Researcher: The target is an esterase from Marinobacter: MKDMPKIYYLHGFASRFDINSDKLKTLARVGPVYGHDIDYTQGSEDVIEESLDKLMQVNPDLLVGTSMGGWLAGILGAEAGIPFVAINPVTEPAHALKSWIGPGVDHQGQAYQLTDEVVSSYYPFTHYGSGLVLLDQGDELLPWNDTVRELGGYFSVHSFEGGSHRFEHMEEALELVREHVKD

The starting design is a 93-residue minibinder: VKLRVKVRNLSGSSSPPRLVFLRPPFRPTRVGENVYDVEVDLTDFPFLPGSNAIRVVVHRKDEDGKWRFNDFFRIKRSEIPGKRVFVRVRVRD

Here is the predicted structure of the unmutated complex.
Amino acid sequence: MKDMPKIYYLHGFASRFDINSDKLKTLARVGPVYGHDIDYTQGSEDVIEESLDKLMQVNPDLLVGTSMGGWLAGILGAEAGIPFVAINPVTEPAHALKSWIGPGVDHQGQAYQLTDEVVSSYYPFTHYGSGLVLLDQGDELLPWNDTVRELGGYFSVHSFEGGSHRFEHMEEALELVREHVKD
Amino acid sequence: VKLRVKVRNLSGSSSPPRLVFLRPPFRPTRVGENVYDVEVDLTDFPFLPGSNAIRVVVHRKDEDGKWRFNDFFRIKRSEIPGKRVFVRVRVRD
């Protein structure tokens, strides 16, 4: 058996797809990891449709996303019928993104402009699909217990003591990820 | 027939399509060469707050029996007069 699952990774706001990051190198032990650079300042419709076009090219077996990318993994997974893993996900992006309205600089040093109209285009996390939610209890941006309250009735949720918003338990989570993609 | 949709044949498959939206998949009935009819019942699949459309993903089965992405399309809230919408899907050459 040589067919490892294809994984599509969705990064967070003002970030980029970095296959060389420690988190993605660890995730790649489950299977090959694909992704693209996502510009969330486009608004939800454009982000989702561009991502669906990428998913059609890759035909992945699993979606994995962190923070705002966790939100996107859920939306895409539910809509496309692909299992997803949401890591420290944003559950209410219209609220979570408010502090970034205005001009800013992304991780590549490129200027961006986030408008209130764009932020308002994002709707809450899905209640559908085959999801696994992974949380670091040390997440300094998104309180993990709020996420359990919002998502625990719909998806399997697993939390880890400590860690951070970046999610520092990818290695410990690998077996959960393997089991989730299997069925 | 209330809504007609043309989709690309990106998968290269000739199998009947399966429409995926918030599970379970809808299975169209073939009514002509590359033309399929399906009634989408949205009673159990409400619009999400703030959404003006639903996106429907089209799958087709490959030679190995694996479902593959083929295309997607949108149905706008304004195009859904009730809780059910009849969709005719034409798969382009």

Where do they meet?

Modeller: On a mostly helical surface, where the target's hydrophobic L52, L55, M56 and A80 lie beside its acidic E45, E49, D53 and E79. Binder F69 and F72 cover the hydrophobic patch, while R8, R55 and R74 form salt bridges to the acids. Binder loops reach target Y123 and Y128. All structures, and every verdict on whether binding rises, falls or holds, are computed rather than measured.

Researcher: With the starting design as the reference, what do G50→M in a loop and R55→K on strand 4 do?

Modeller: Together they are predicted to impair binding. Binder G50 only grazes target Y123, but R55 bridges target E45 and E79. The mutant cannot be placed reliably. Lysine may span two acids less well than arginine's broad guanidinium group, though the methionine could also be responsible.

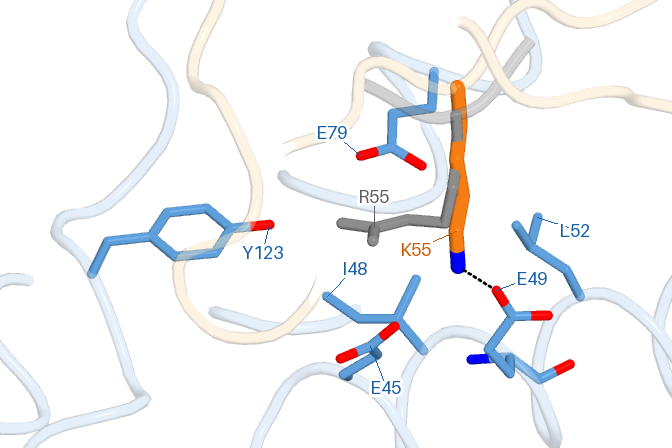
R55→K is shown with target E45, I48, E49, L52, E79 and Y123, the old side chain in gray, the new in orange and target residues in blue. These views use one predicted model apiece and draw its polar contacts as dashes; a bond that most other predictions lack is treated as absent in the text.

Researcher: What about G12→P, in a loop?

Modeller: Computed binding goes up sharply, and this mutant becomes the reference. Neither residue holds a steady contact with the target, but the binder repositions. Its R8 trades target D53 for E79, and its P17 meets target Y123. Proline restricts the backbone, so it may act by shaping the loop.

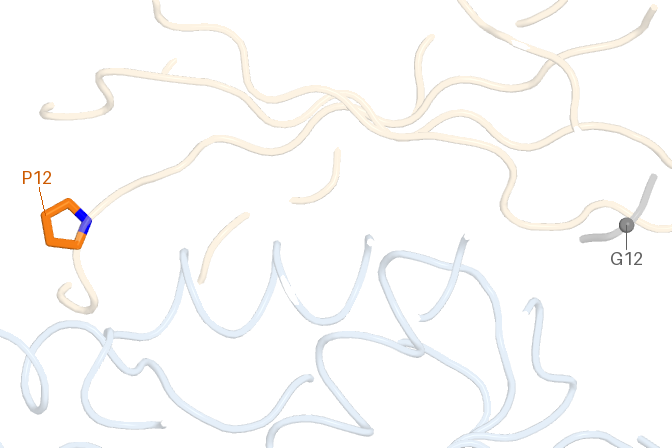
G12→P is shown with the old binder superimposed on the new pose.

Researcher: And F72→Y, on strand 5?

Modeller: It is strongly disfavored by the calculation. The phenylalanine lies against target E49, L52, D53 and M56, whereas tyrosine keeps only L52 and M56. The binder shifts, and its R8 loses the salt bridge to target E79. The added hydroxyl seems hard to accommodate in this design.

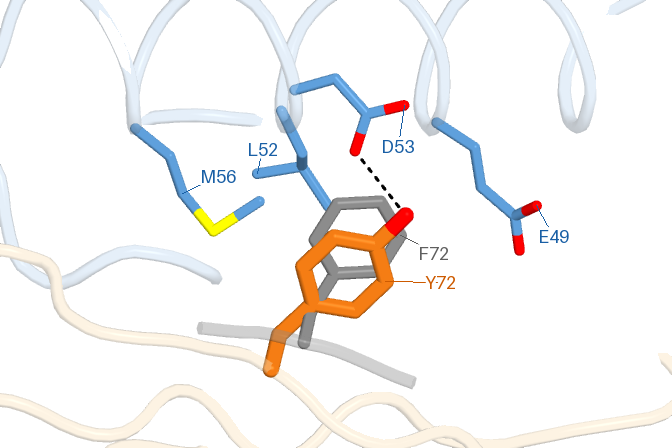
F72→Y is shown beside target E49, L52, D53 and M56.

Researcher: How does the loop mutation L10→F fare with R74→H on strand 5?

Modeller: That mutant is a much poorer predicted binder. Either residue at binder position 10 touches target E45. At 74, a salt bridge to target E49 becomes a hydrogen bond, and binder F72 also loses touch with that glutamate. Histidine is mostly neutral, so lost charge is a plausible cause, but the two mutations aren't separated.

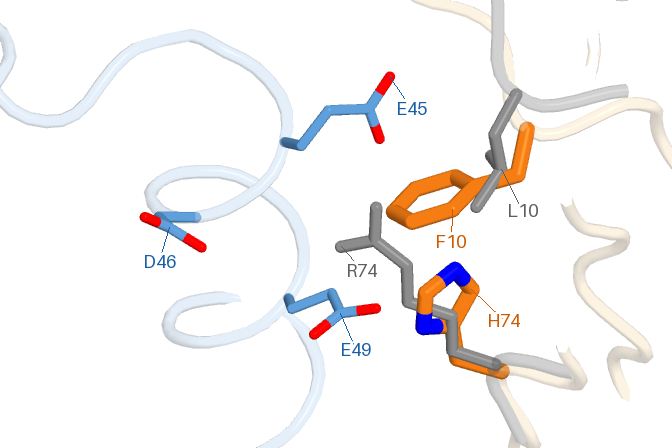
R74→H and L10→F are shown with target E45, D46 and E49.

Researcher: What happens with S13→P and R92→T, both in loops?

Modeller: They are predicted to weaken binding greatly. Binder S13 brushes target S120, S121 and Y123, and binder R92 rests on target M56. Neither replacement keeps a stable contact, and the pose moves, parting binder R8 from target E79. Threonine may be too short, or proline may distort the loop here.

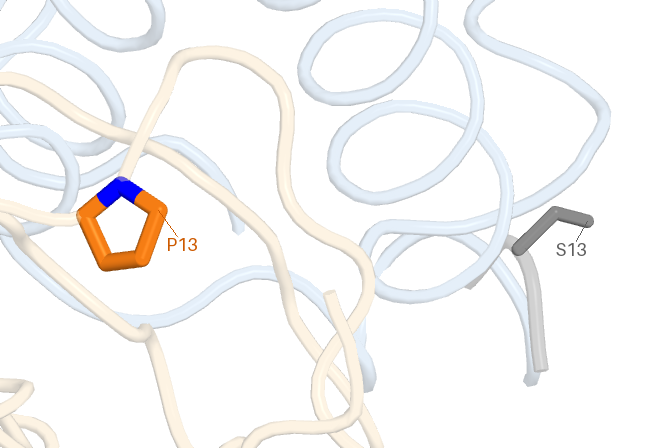
S13→P is shown with the old binder overlaid on the new pose.

Researcher: And L10→R with F72→M?

Modeller: Computed binding drops steeply. In the reference, binder L10 touches target E45 and binder F72 spans the helix from target E49 to M56. No dependable pose emerges for the mutant. Flexible methionine may be a poor substitute for a flat ring, although the arginine's share is unknown.

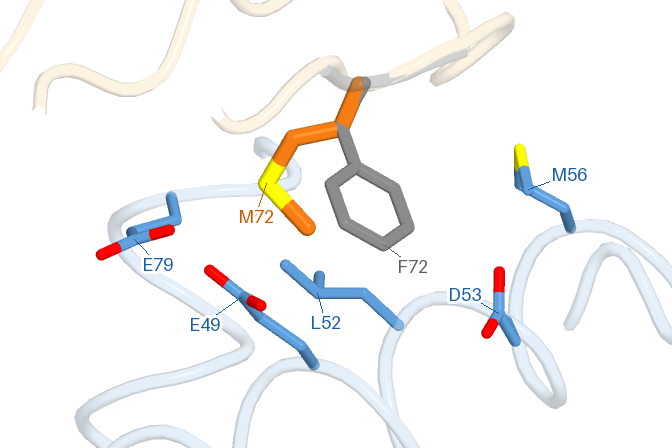
F72→M is shown on the earlier design's pose, with target E49, L52, D53, M56 and E79.

Researcher: What of F21→Y in a loop, together with H59→F on strand 4?

Modeller: The pair is predicted to improve binding, and both join P12 in the reference. Binder F21 has no lasting contact, while Y21 reaches target E79. Binder F59 gives up histidine's hydrogen bonds to the backbone of target E79 and A80 but still lies against A80. The new contact could help, as could a more hydrophobic ring beside that alanine.

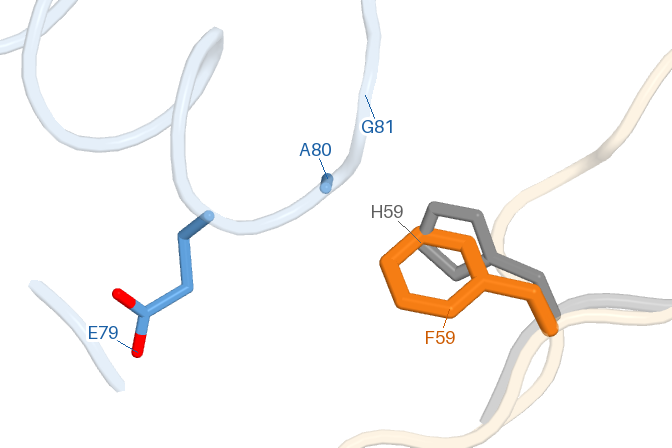
H59→F is shown with target E79, A80 and G81.

Researcher: How about K6→V, on strand 1?

Modeller: The calculation disfavors it. Binder K6 lies along target E79 and hydrogen-bonds to the backbone of A78 and E79, while valine makes no consistent contact. A long side chain ending in an amine probably suits the carbonyls at this helix end.

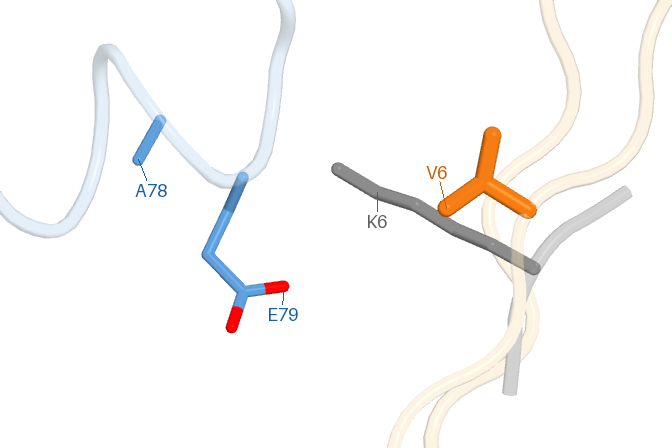
K6→V is shown with target A78 and E79.

Researcher: And R74→A combined with R92→Y?

Modeller: They are predicted to impair binding severely, and the mutant has no trustworthy pose. Alanine cannot replace the salt bridge from binder R74 to target E49. Binder R92 touches target M56 and hydrogen-bonds to its backbone, which tyrosine may not reproduce. Either loss could matter.

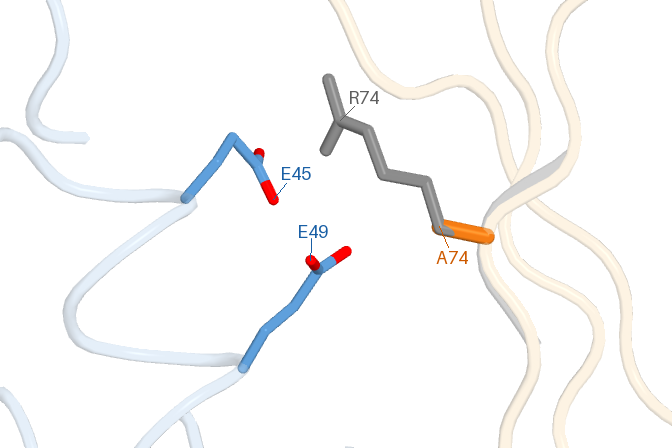
R74→A is shown on the earlier design's pose, with target E45 and E49.

Researcher: What does R55→Y do alone?

Modeller: Computed binding falls a long way. Binder R55 now pairs with target E45, E49 and E79 and leans on L52. With tyrosine, the binder's placement becomes uncertain. A neutral ring presumably cannot satisfy that cluster of acids, and the earlier lysine mutant hints that arginine's shape matters as well as its charge.

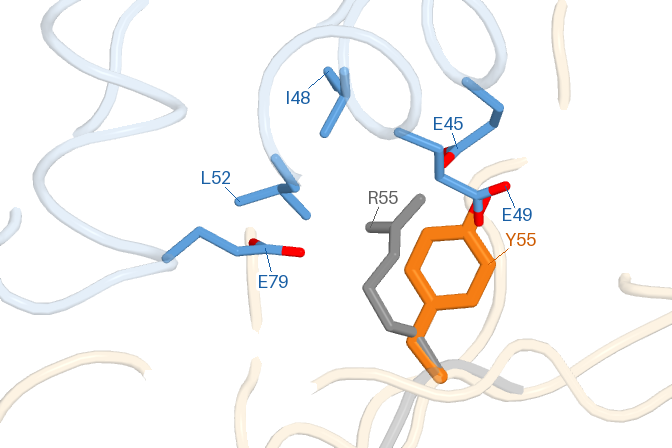
R55→Y is shown on the earlier design's pose, with target E45, I48, E49, L52 and E79.

Researcher: And F72→I?

Modeller: This is a far poorer predicted binder. It removes the ring covering target E49, L52, D53 and M56, and no convincing pose results. Isoleucine is hydrophobic too, so this suggests, like the methionine mutant, that the surface needs a broad, flat partner.

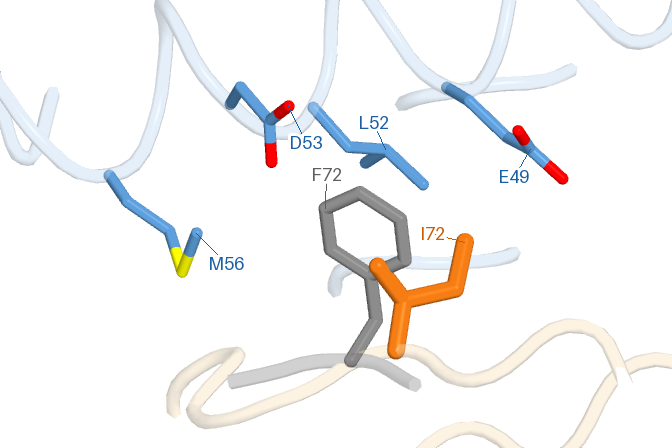
F72→I is shown with target E49, L52, D53 and M56.

Researcher: What does F72→Y do in the current reference?

Modeller: Here it is predicted to strengthen binding, and it is carried forward. The ring keeps its contacts with target E49, L52, D53 and M56, and tyrosine adds hydrogen bonds to D53 and the backbone of E49. Only binder Y21 and F59 distinguish this from the earlier tyrosine mutant, so one or both may hold a pose in which the hydroxyl finds partners.

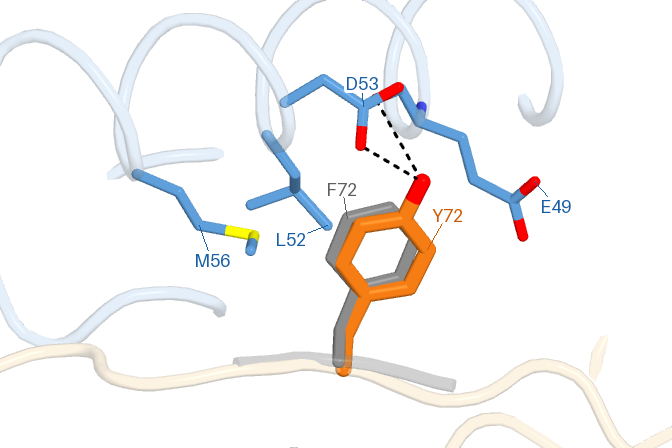
F72→Y is shown among target E49, L52, D53 and M56.

Researcher: How do F59→L and R92→K fare together?

Modeller: They are heavily disfavored by the calculation. Binder L59 still touches target A80, and at binder position 92, packing against target M56 gives way to a hydrogen bond to its backbone. Farther off, binder R8 loses a salt bridge to target E45, and binder S11 stops packing against target Y123. These conservative swaps may disturb the wider fit, but neither can be singled out.

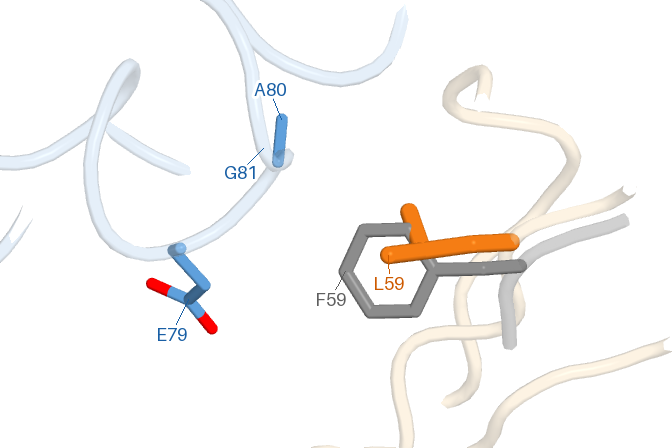
F59→L is shown with target E79, A80 and G81.

Researcher: What about L19→I, in a loop?

Modeller: Computed binding goes down. Leucine nestles against target I75 and Y123, whereas isoleucine merely skims target Y128. The two are the same size, so branching nearer the backbone probably spoils the fit.

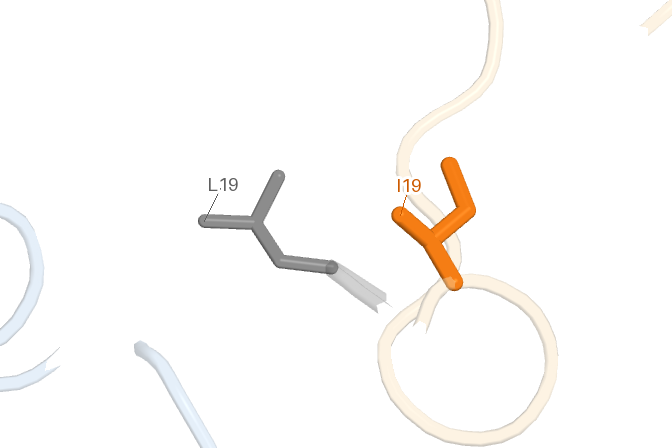
L19→I is shown with the old binder aligned to the new pose.

Researcher: And Y21→F, restoring the starting residue?

Modeller: That is predicted to weaken binding substantially. Binder Y21 now sits against target A78, E79 and Y128 and hydrogen-bonds to E79. Phenylalanine holds none of these contacts, the pose shifts, and binder K6 loses its hold on target E79. Only a hydroxyl is removed, so that group appears to anchor this arrangement.

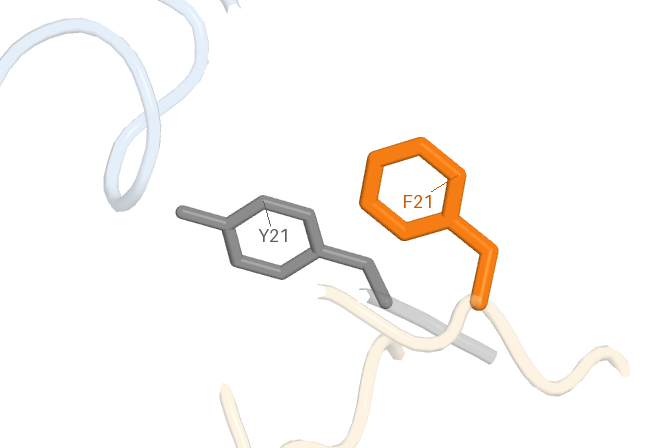
Y21→F is shown with the old binder superimposed on the new pose.

Researcher: What does D71→E do, on strand 5?

Modeller: Predicted binding is essentially unchanged, and the reference keeps D71. Aspartate scarcely reaches target M56, while the longer glutamate rests against it. That extra contact apparently adds little.

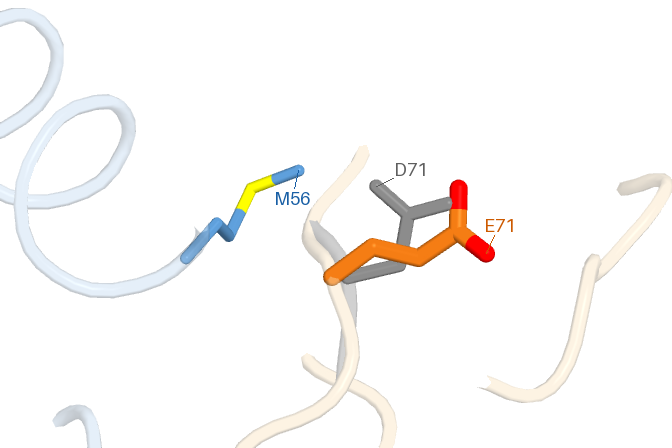
D71→E is shown with target M56.

Researcher: And P16→I, in a loop?

Modeller: It makes a poorer predicted binder. Proline fits against target S121, Y122 and Y123, while isoleucine only brushes Y123. Binder S14 gains a backbone hydrogen bond with target S120, but binder R8 and Y21 lose target E45 and Y128, respectively. Proline's ring may supply both a close fit and a useful loop shape.

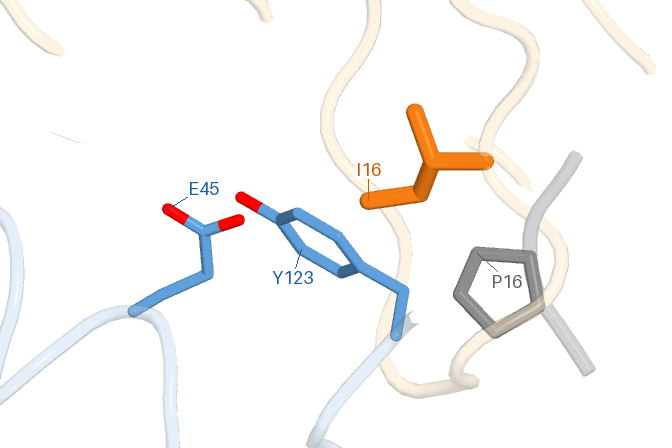
P16→I is shown with target E45 and Y123, the old binder overlaid on the new pose.

Researcher: Which design comes out best overall?

Modeller: The one carrying G12→P, F21→Y, H59→F and F72→Y. It is a far better predicted binder than the start, with a confidently modelled interface. Its sequence is: VKLRVKVRNLSPSSSPPRLVYLRPPFRPTRVGENVYDVEVDLTDFPFLPGSNAIRVVVFRKDEDGKWRFNDYFRIKRSEIPGKRVFVRVRVRD

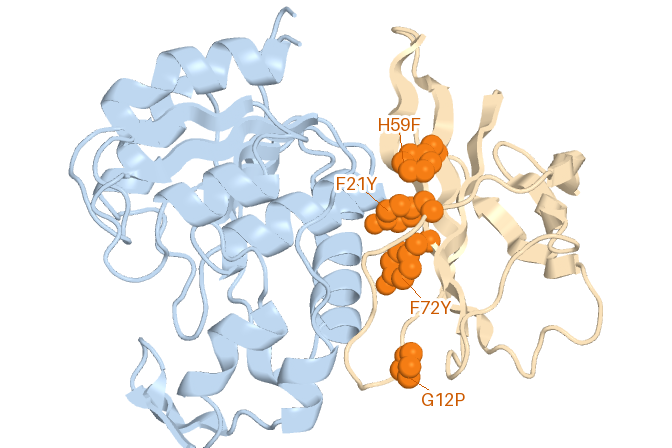
The whole final complex is shown with the target pale blue, the binder pale orange and side chains that differ from the start as orange spheres.

Researcher: So what does this target want from a binder?

Modeller: The predictions favor long, positive side chains facing its acids. Binder R55 sits among target E45, E49 and E79, supported by binder R8 and R74, while binder K6 reaches the target backbone at A78 and E79.

They also favor aromatic rings across the hydrophobic patch: binder F59 on target A80, and binder F69 and Y72 on target L52 and M56, though no mutant probes F69. Tyrosine suits binder positions 21 and 72 when its hydroxyl can reach target E79 and D53, respectively. At 72, that benefit appears only with binder Y21 and F59 already present. In the binder's loop, the preference is for proline at 12, which seems to act indirectly, and for proline at 16 and leucine at 19 against target Y123.

The calculations argue against valine at binder position 6, tyrosine at 55, isoleucine at 16, 19 or 72, and removing the hydroxyl at 21. Replacing binder R74 or R92, or swapping F59 for leucine, also looks risky, although that evidence comes only from paired mutations.